# Mutating a helical minibinder against a ferric uptake regulation protein

The starting design is a 66-residue minibinder that rests its first and third helices against the ferric uptake regulation protein from Spirochaetia. All structures and binding outcomes here come from computation, not from experiment.

Target sequence: MNREKQEAILNKTQPAVRMEMQTFSEYLQKEGLKITNQRMLVAERIFSLHNHFTAEGLLEEFKDQRDQISKATIYRILSIMVSAGLLQEHNFGKDYKYYEHIIGHKHHDHIICTVCGKIVEFLDERIEQLQEQAARENGFKITGHSLNIYGTCNEHSSSK

Starting binder: SAVLTDNQELQVEDAAYLIIELEKHKGRSPAEVKQLLADLARFAKAGDQKGLKRVADIVAEEMAKQ

The two are predicted to dock like this:
């Protein structure tokens, strides 16, 4: 893929997605990796997703384009984006992996149903304040945290 | 040797990287990795698109596992 194709893709995307696409393109150049139409199309789709996604879900999105975009290319892009700090990889105790964006994504915590795998993103300022208080009381300044709550959702809970 | 399209070149490059990752992270033996890389190189040299796709699918299936 040449620069004209790359620029056309960038100009057709949403402004926020355009900035992420430029960051990805710069990372590819820095690492000596080819900027190709296939990589940019997959990246554009990834940056357009709002929540967690799986590699299998992403593969399904491109099933009709497999002659142009191989499964290996999709997995390679996920690996590149994790290394570039653009995606976070999670397994949440399962046999498969979830991905979520890092850049431009507000902090949130997760609640995971251990039966069906439903993932709920949440942010509770009361919990955030308690975390800050606990760190301060122990002589720490928070630079980050991760909170995963495991349980059963209403569809898989016998509680009323 | 056959001339590869841009798509085929990208497929070969991405597959080769992931095959090497199989040894590091998925417990594939060095002999299996060496054979996969040799198959990939042979299919690329011959322009064998079905062979290239087969290797890419094998690698993708292994990458899908935890």
């Amino acid at each position: 893929m040449n620069r004209e194709k790359q620029e056309a893709i960038l100009n057709k995307t949403q402004p926020a997605v355009r900035m992420e696409m430029q960051t990805f393109s710069e990372y590819l150049q820095k690492e000596g990796l080819k900027i190709t139409n296939q990589r940019m199309l997959v990246a554009e789709r990834i940056f357009s997703l709002h929540n967690h996604f799986t590699a299998e879900g992403l593969l399904e999105e491109f099933k009709d384009q497999r002659d142009q975009i191989s499964k290996a290319t999709i997995y390679r892009i996920l690996s590149i984006m994790v290394s570039a700090g653009l995606l976070q990889e999670h397994n949440f105790g399962k046999d498969y992996k979830y991905y979520e964006h890092i850049i431009g994504h507000k902090h949130h915590d997760h609640i995971i149903c251990t039966v069906c795998g439903k993932i709920v993103e949440f942010l509770d300022e009361r919990i955030e304040q308690l975390q800050e208080q606990a760190a301060r009381e122990n002589g720490f300044k928070i630079t980050g945290h991760s909170l995963n709550i495991y349980g059963t959702c209403n569809e898989h809970s016998s509680s009323k | 040797s056959a001339v590869l399209t841009d798509n085929q070149e990208l497929q070969v490059e991405d597959a080769a990287y992931l095959i090497i990752e199989l040894e590091k992270h998925k417990g594939r033996s060095p002999a299996e990795v060496k054979q996969l890389l040799a198959d990939l190189a042979r299919f690329a040299k011959a322009g064998d698109q079905k062979g290239l796709k087969r290797v890419a699918d094998i690698v993708a299936e292994e990458m899908a596992k935890q």

On binder helix 1, Leu10 lies against target Thr36, Gln38 and Arg39, while Asp14 forms a salt bridge with that arginine. On binder helix 3, Ala60 and Met63 meet target Tyr75. Each candidate is made from, and compared with, the best design so far, called the reference.

## Candidate 1: p.Leu18Pro and p.Ala64Thr

Binder Leu18 rests on target Ala72, and binder Ala64 grazes target Glu56, Tyr75 and Asp95. With proline and threonine in their places, predicted binding is weaker. No reliable bound arrangement emerges. Proline may disrupt helix 1, but the effects of the two mutations cannot be separated.

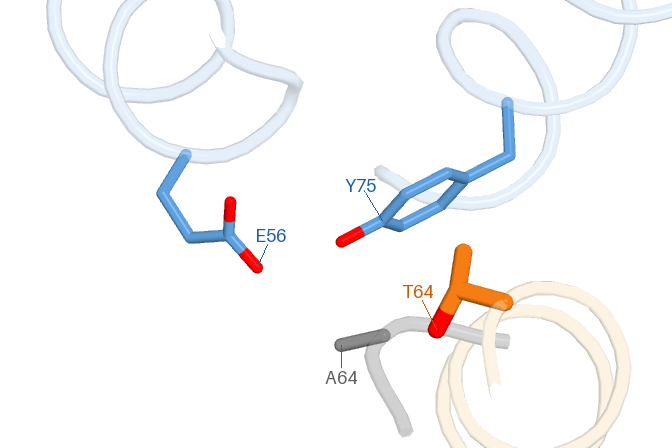
The p.Ala64Thr site, with the old side chain gray, the new one orange, and target Glu56 and Tyr75 blue. Each close-up shows one of several predicted models, with close polar atoms joined by dashes; the text counts only contacts that most of the models share.

## Candidate 2: p.Asn7Thr

Threonine replaces binder Asn7, which hydrogen-bonds from helix 1 to target Gln38. The modelled interaction is about as strong as before, and the reference stays. Thr7 keeps the bond and also meets target Gln68, suggesting that either small polar side chain serves.

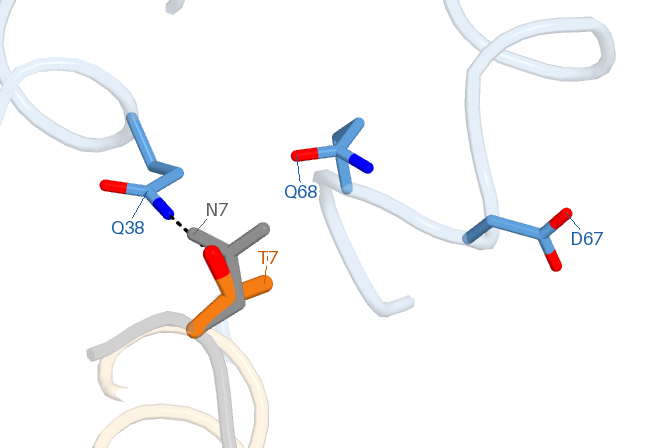
Binder p.Asn7Thr beside target Gln38, Asp67 and Gln68.

## Candidate 3: p.Asp57Gln

On helix 3, binder Asp57 only brushes target Lys71. The modelled interface deteriorates when it becomes glutamine, and the binder's placement is uncertain. The longer, neutral side chain may suit the space near the lysine less well.

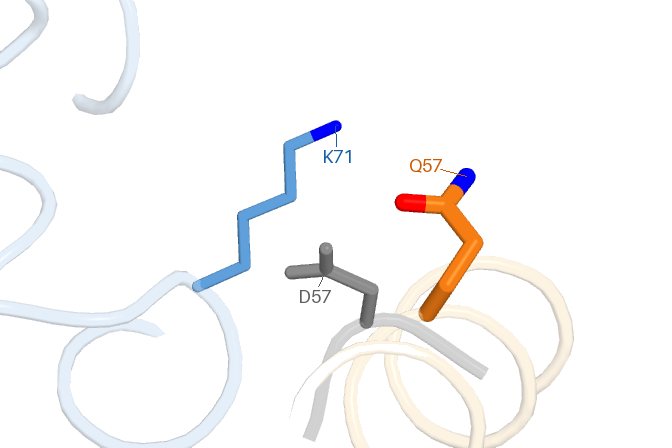
Binder p.Asp57Gln near target Lys71.

## Candidate 4: p.Leu10Ile and p.Tyr17Trp

These mutations alter binder Leu10, against target Thr36, Gln38 and Arg39, and binder Tyr17, against target Arg76. The modelled interaction gets weaker, with no dependable pose. Isoleucine's branching near the backbone or tryptophan's bulk could spoil the fit, though neither is tested alone.

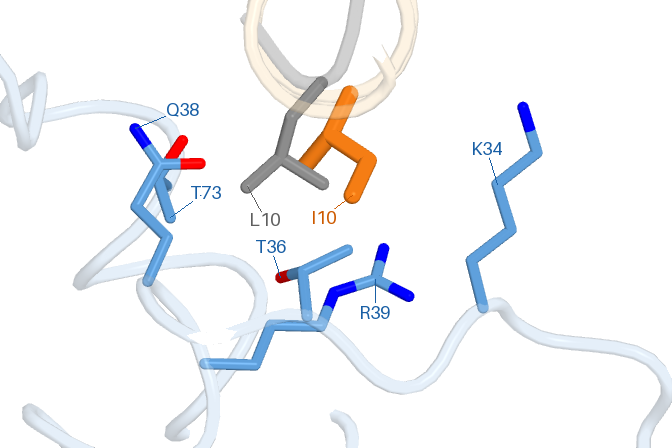
Binder p.Leu10Ile among target Lys34, Thr36, Gln38, Arg39 and Thr73.

## Candidate 5: p.Gln11Leu

Binder Gln11, lying against target Ser70, becomes leucine. Predicted binding is stronger, and this candidate becomes the reference.

Leu11 touches the same serine, but its neighbours adjust. Binder Leu10 reaches target Thr73, binder Asp14 gains a salt bridge to target Arg76, and binder Glu13 loses its bridge to target Lys34. Leucine is nonpolar and favors helices, so it may seat helix 1 more snugly.

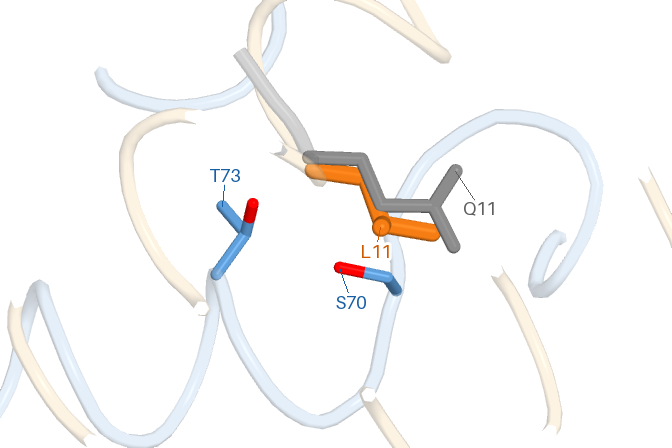
Binder p.Gln11Leu with target Ser70 and Thr73.

## Candidate 6: p.Leu18Glu

Binder Leu18 now nestles against target Ala72, Tyr75 and Arg76. With glutamate there, the modelled interface deteriorates sharply, and the binder cannot be placed reliably. The cost of partly burying a charge and losing nonpolar contact probably outweighs any attraction to the arginine.

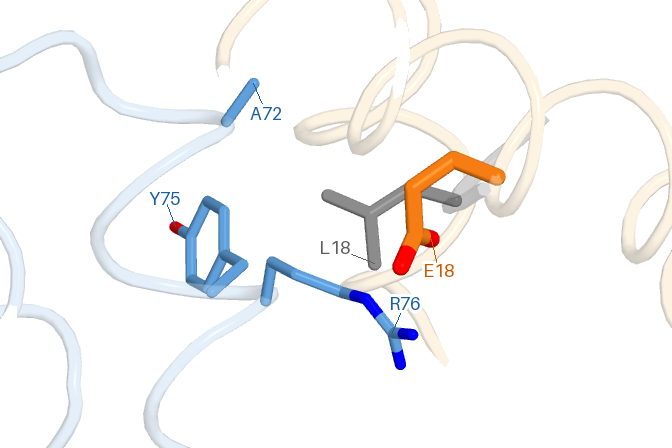
Binder p.Leu18Glu facing target Ala72, Tyr75 and Arg76.

## Candidate 7: p.Glu13Tyr

Tyrosine replaces binder Glu13, which in this reference forms a salt bridge with target Arg39. The modelled interaction gets weaker. Tyr13 finds no lasting partner, and binder Asp14 loses its bridge to target Arg76. An acid here likely helps hold helix 1 against these arginines.

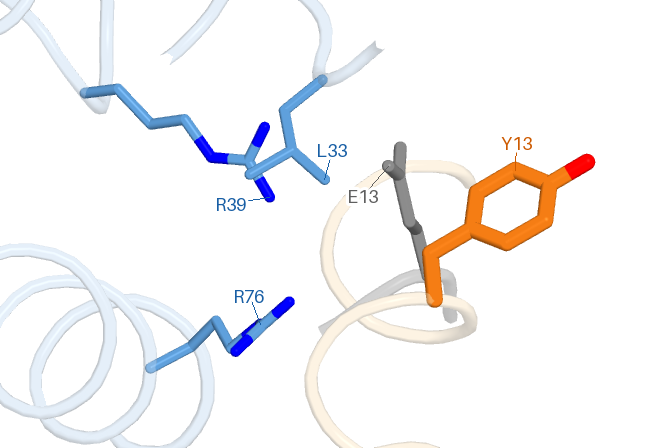
Binder p.Glu13Tyr with target Leu33, Arg39 and Arg76.

## Candidate 8: p.Asp6Leu

Binder Asp6, early in helix 1 and in faint contact with target Gln38, changes to leucine. Predicted binding is much weaker, and no trustworthy pose results. So marginal a contact does not explain the drop. Aspartate often stabilizes the start of a helix, a role leucine may fill poorly.

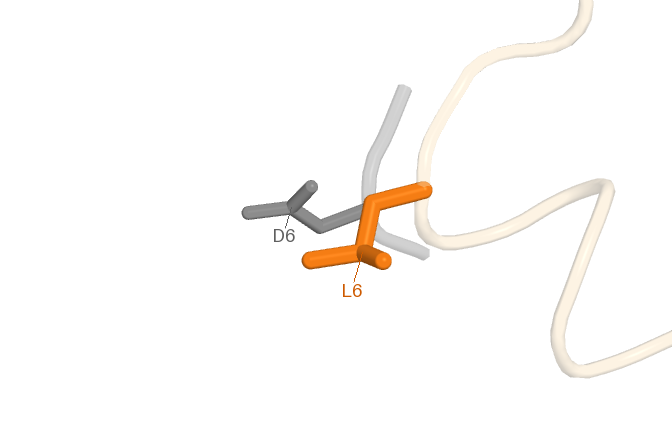
Binder p.Asp6Leu, with no target residue near enough to draw.

## Candidate 9: p.Asp14Glu

Binder Asp14 forms salt bridges with target Arg39 and Arg76, hydrogen-bonds to target Thr73 and touches target Ala72. When it lengthens to glutamate, the modelled interaction gets far weaker. The bound geometry is unresolved. Since the charge is unchanged, the extra methylene probably fits badly in a tight site.

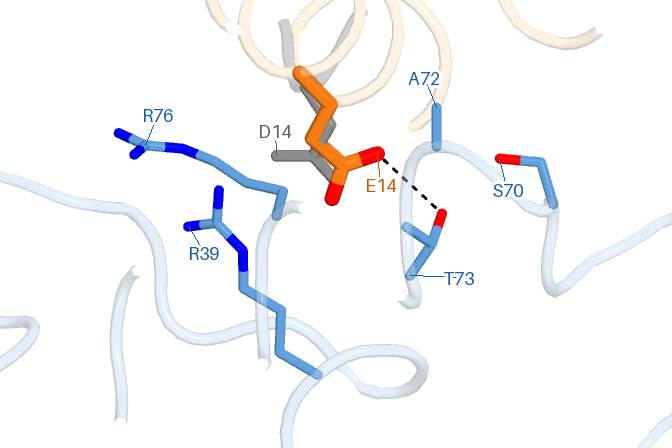
Binder p.Asp14Glu amid target Arg39, Ser70, Ala72, Thr73 and Arg76.

## Candidate 10: p.Lys53Asn

Asparagine replaces binder Lys53, a helix 3 residue with no consistent target contact. The modelled interface improves greatly, and the mutation joins p.Gln11Leu in the reference.

Asn53 merely skims target Asp67, so direct contacts do not account for the gain. Removing a positive charge may ease repulsion from the target stretch carrying Arg66 and Lys71.

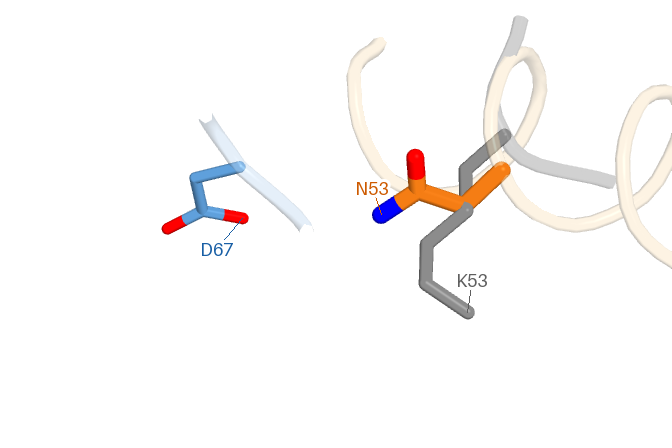
Binder p.Lys53Asn near target Asp67.

## Candidate 11: p.Asn7Thr

Threonine is tried again at binder Asn7, which now touches target Gln68 as well as hydrogen-bonding to target Gln38. Predicted binding is essentially unchanged. Thr7 reproduces these contacts, which likely explains the tie, and the reference keeps asparagine.

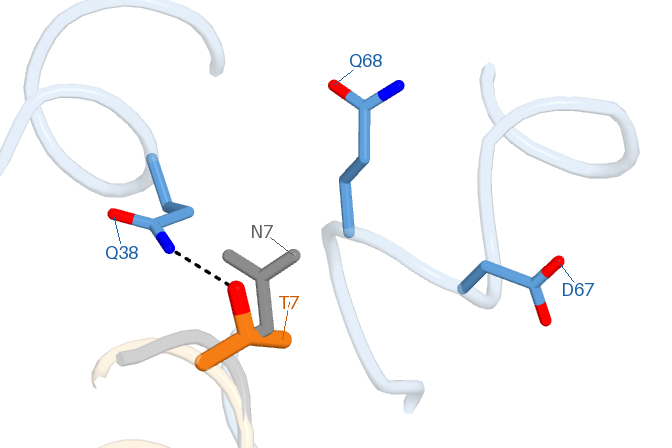
Binder p.Asn7Thr with target Gln38, Asp67 and Gln68.

## Candidate 12: p.Asp14Ser

Here binder Asp14 pairs with target Arg39, hydrogen-bonds to target Thr73 and lies against target Ala72 and Arg76. Shrinking it to serine leaves the modelled interaction about level, so the reference stands.

Ser14 retains only the packing against target Ala72 and Arg76, while binder Glu13 gains a salt bridge to that arginine. A small polar residue apparently fits, perhaps because the neighbouring acid compensates for the lost charge.

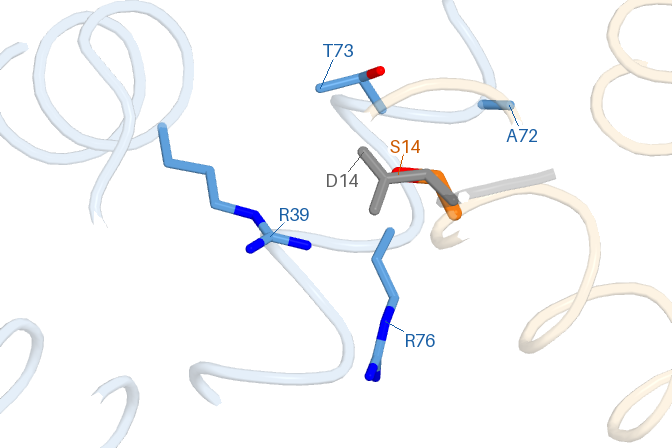
Binder p.Asp14Ser beside target Arg39, Ala72, Thr73 and Arg76.

## Candidate 13: p.Phe43Tyr and p.Ala56Asp

Binder Phe43, on helix 2, has no regular target partner, while binder Ala56, on helix 3, lightly touches target Ser70, Lys71 and Ala72. With tyrosine and aspartate respectively, the modelled interaction gets stronger. Both mutations enter the reference.

Tyr43 still makes no lasting contact. Asp56 forms a salt bridge with target Arg66, leans on target Lys71 and hydrogen-bonds to the backbone of target Lys71 and Ala72. Target Arg66 also gains a salt bridge to binder Asp57, plus packing and a backbone hydrogen bond with binder Asn53. This network offers a plausible reason, but the gain can be assigned only to the pair.

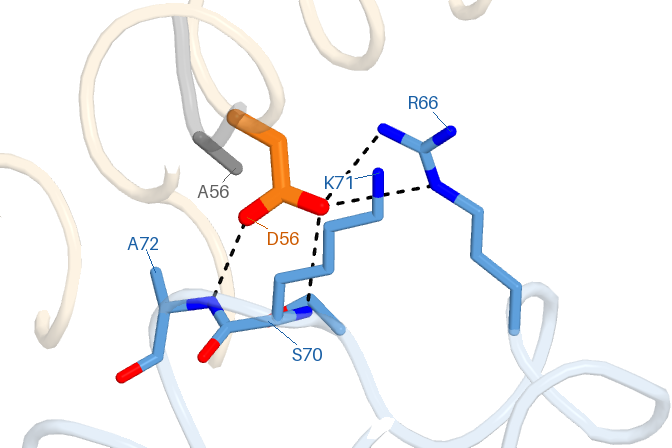
Binder p.Ala56Asp with target Arg66, Ser70, Lys71 and Ala72.

## Candidate 14: p.Ala15Arg

Binder Ala15, just within reach of target Ala72, becomes arginine. The modelled interface deteriorates badly.

Arg15 presses on that alanine, and binder Leu18 gains contact with target Arg76. However, binder Asn7 and Leu10 lose their packing against target Gln68 and Gln38 respectively, and binder Glu13 loses its bridge to target Arg39. A bulky cation facing a basic surface probably unsettles helix 1.

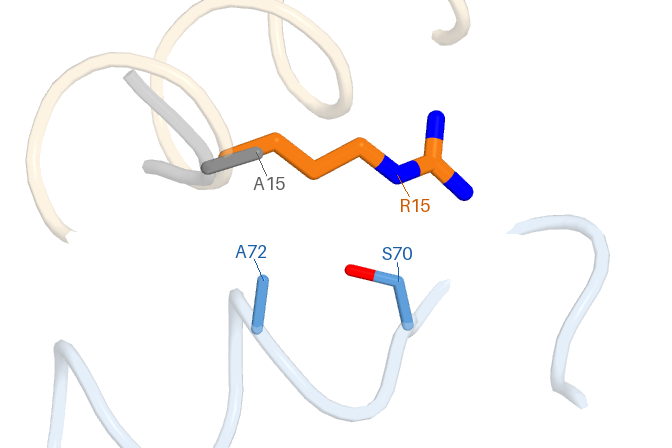
Binder p.Ala15Arg next to target Ser70 and Ala72.

## Candidate 15: p.Asp57Asn

Binder Asp57 now forms salt bridges with target Arg66 and Lys71. With asparagine substituted, predicted binding holds roughly steady, and the reference is retained.

Asn57 hydrogen-bonds to target Lys71. Binder Asn53 and Asp56 lose their links to target Arg66, while Asp56 picks up target Ser70. Given the earlier glutamine result, length may matter more than charge here, although the references differ.

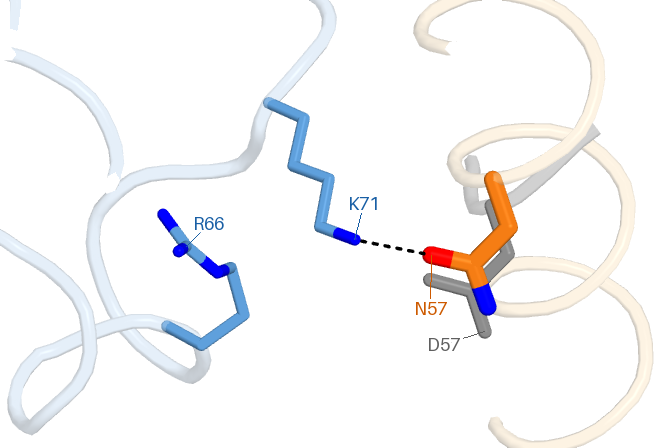
Binder p.Asp57Asn with target Arg66 and Lys71.

## Candidate 16: p.Asp6Pro

Proline replaces binder Asp6, still at the fringe of target Gln38. The modelled interface neither improves nor deteriorates appreciably, and the mutation is not kept.

Pro6 makes the same faint contact. Binder Asn53 and Asp56 again release target Arg66, and Asp56 meets target Ser70. Proline, like aspartate, often suits the beginning of a helix, which may explain why it is tolerated where leucine is not.

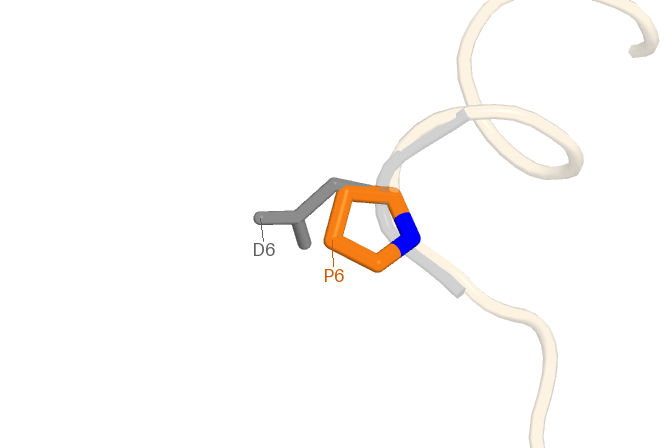
Binder p.Asp6Pro, with no target residue within drawing range.

## Candidate 17: p.Asp14Leu

Leucine replaces binder Asp14, which bridges target Arg39 and Arg76, hydrogen-bonds to target Thr73 and touches target Ala72. Predicted binding is far weaker.

Leu14 contacts only target Arg76, and the pose shifts. Binder Asn7 and Leu10 lose their hold on target Gln38, and binder Tyr17 leaves target Arg76, while binder Gln49 and Asp56 meet target Asp67 and Ser70 respectively. Together with glutamate and serine, this suggests a site that accepts only short polar side chains.

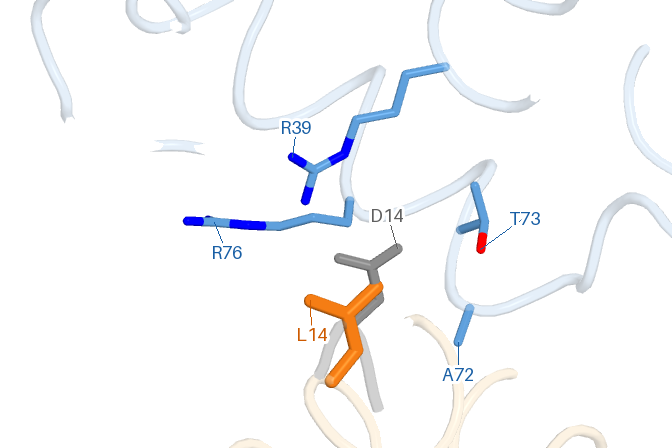
Binder p.Asp14Leu among target Arg39, Ala72, Thr73 and Arg76.

## The final design

The best design is candidate 13, carrying p.Gln11Leu, p.Phe43Tyr, p.Lys53Asn and p.Ala56Asp. Its interface is modelled with confidence, and its predicted binding is much stronger than the starting design's.

Final binder: SAVLTDNQELLVEDAAYLIIELEKHKGRSPAEVKQLLADLARYAKAGDQKGLNRVDDIVAEEMAKQ

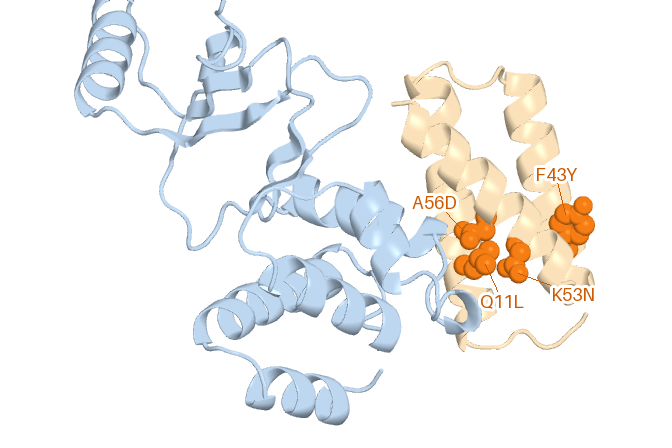
The final complex, with the target pale blue, the binder pale orange and side chains that differ from the start as orange spheres.

## What the predictions favor

On binder helix 1, the predictions favor an acid at position 13 and a short polar residue at 14, facing target Arg39 and Arg76. Leucine suits binder positions 11 and 18, and either asparagine or threonine at 7 reaches target Gln38. Binder Leu10 and Tyr17 supply further packing, though they are tested only together.

On binder helix 3, they favor asparagine over lysine at 53 and a short polar residue at 57. Binder Asp56, introduced alongside Tyr43, engages target Arg66 and the backbone of target Lys71 and Ala72, while binder Ala60 and Met63 cover target Tyr75.

The binder changes to avoid are larger side chains at 14, arginine at 15, glutamate or probably proline at 18, tyrosine at 13, glutamine at 57 and leucine at 6. Overall, this basic target surface is predicted to prefer well-placed acids and compact polar groups, flanked by nonpolar packing.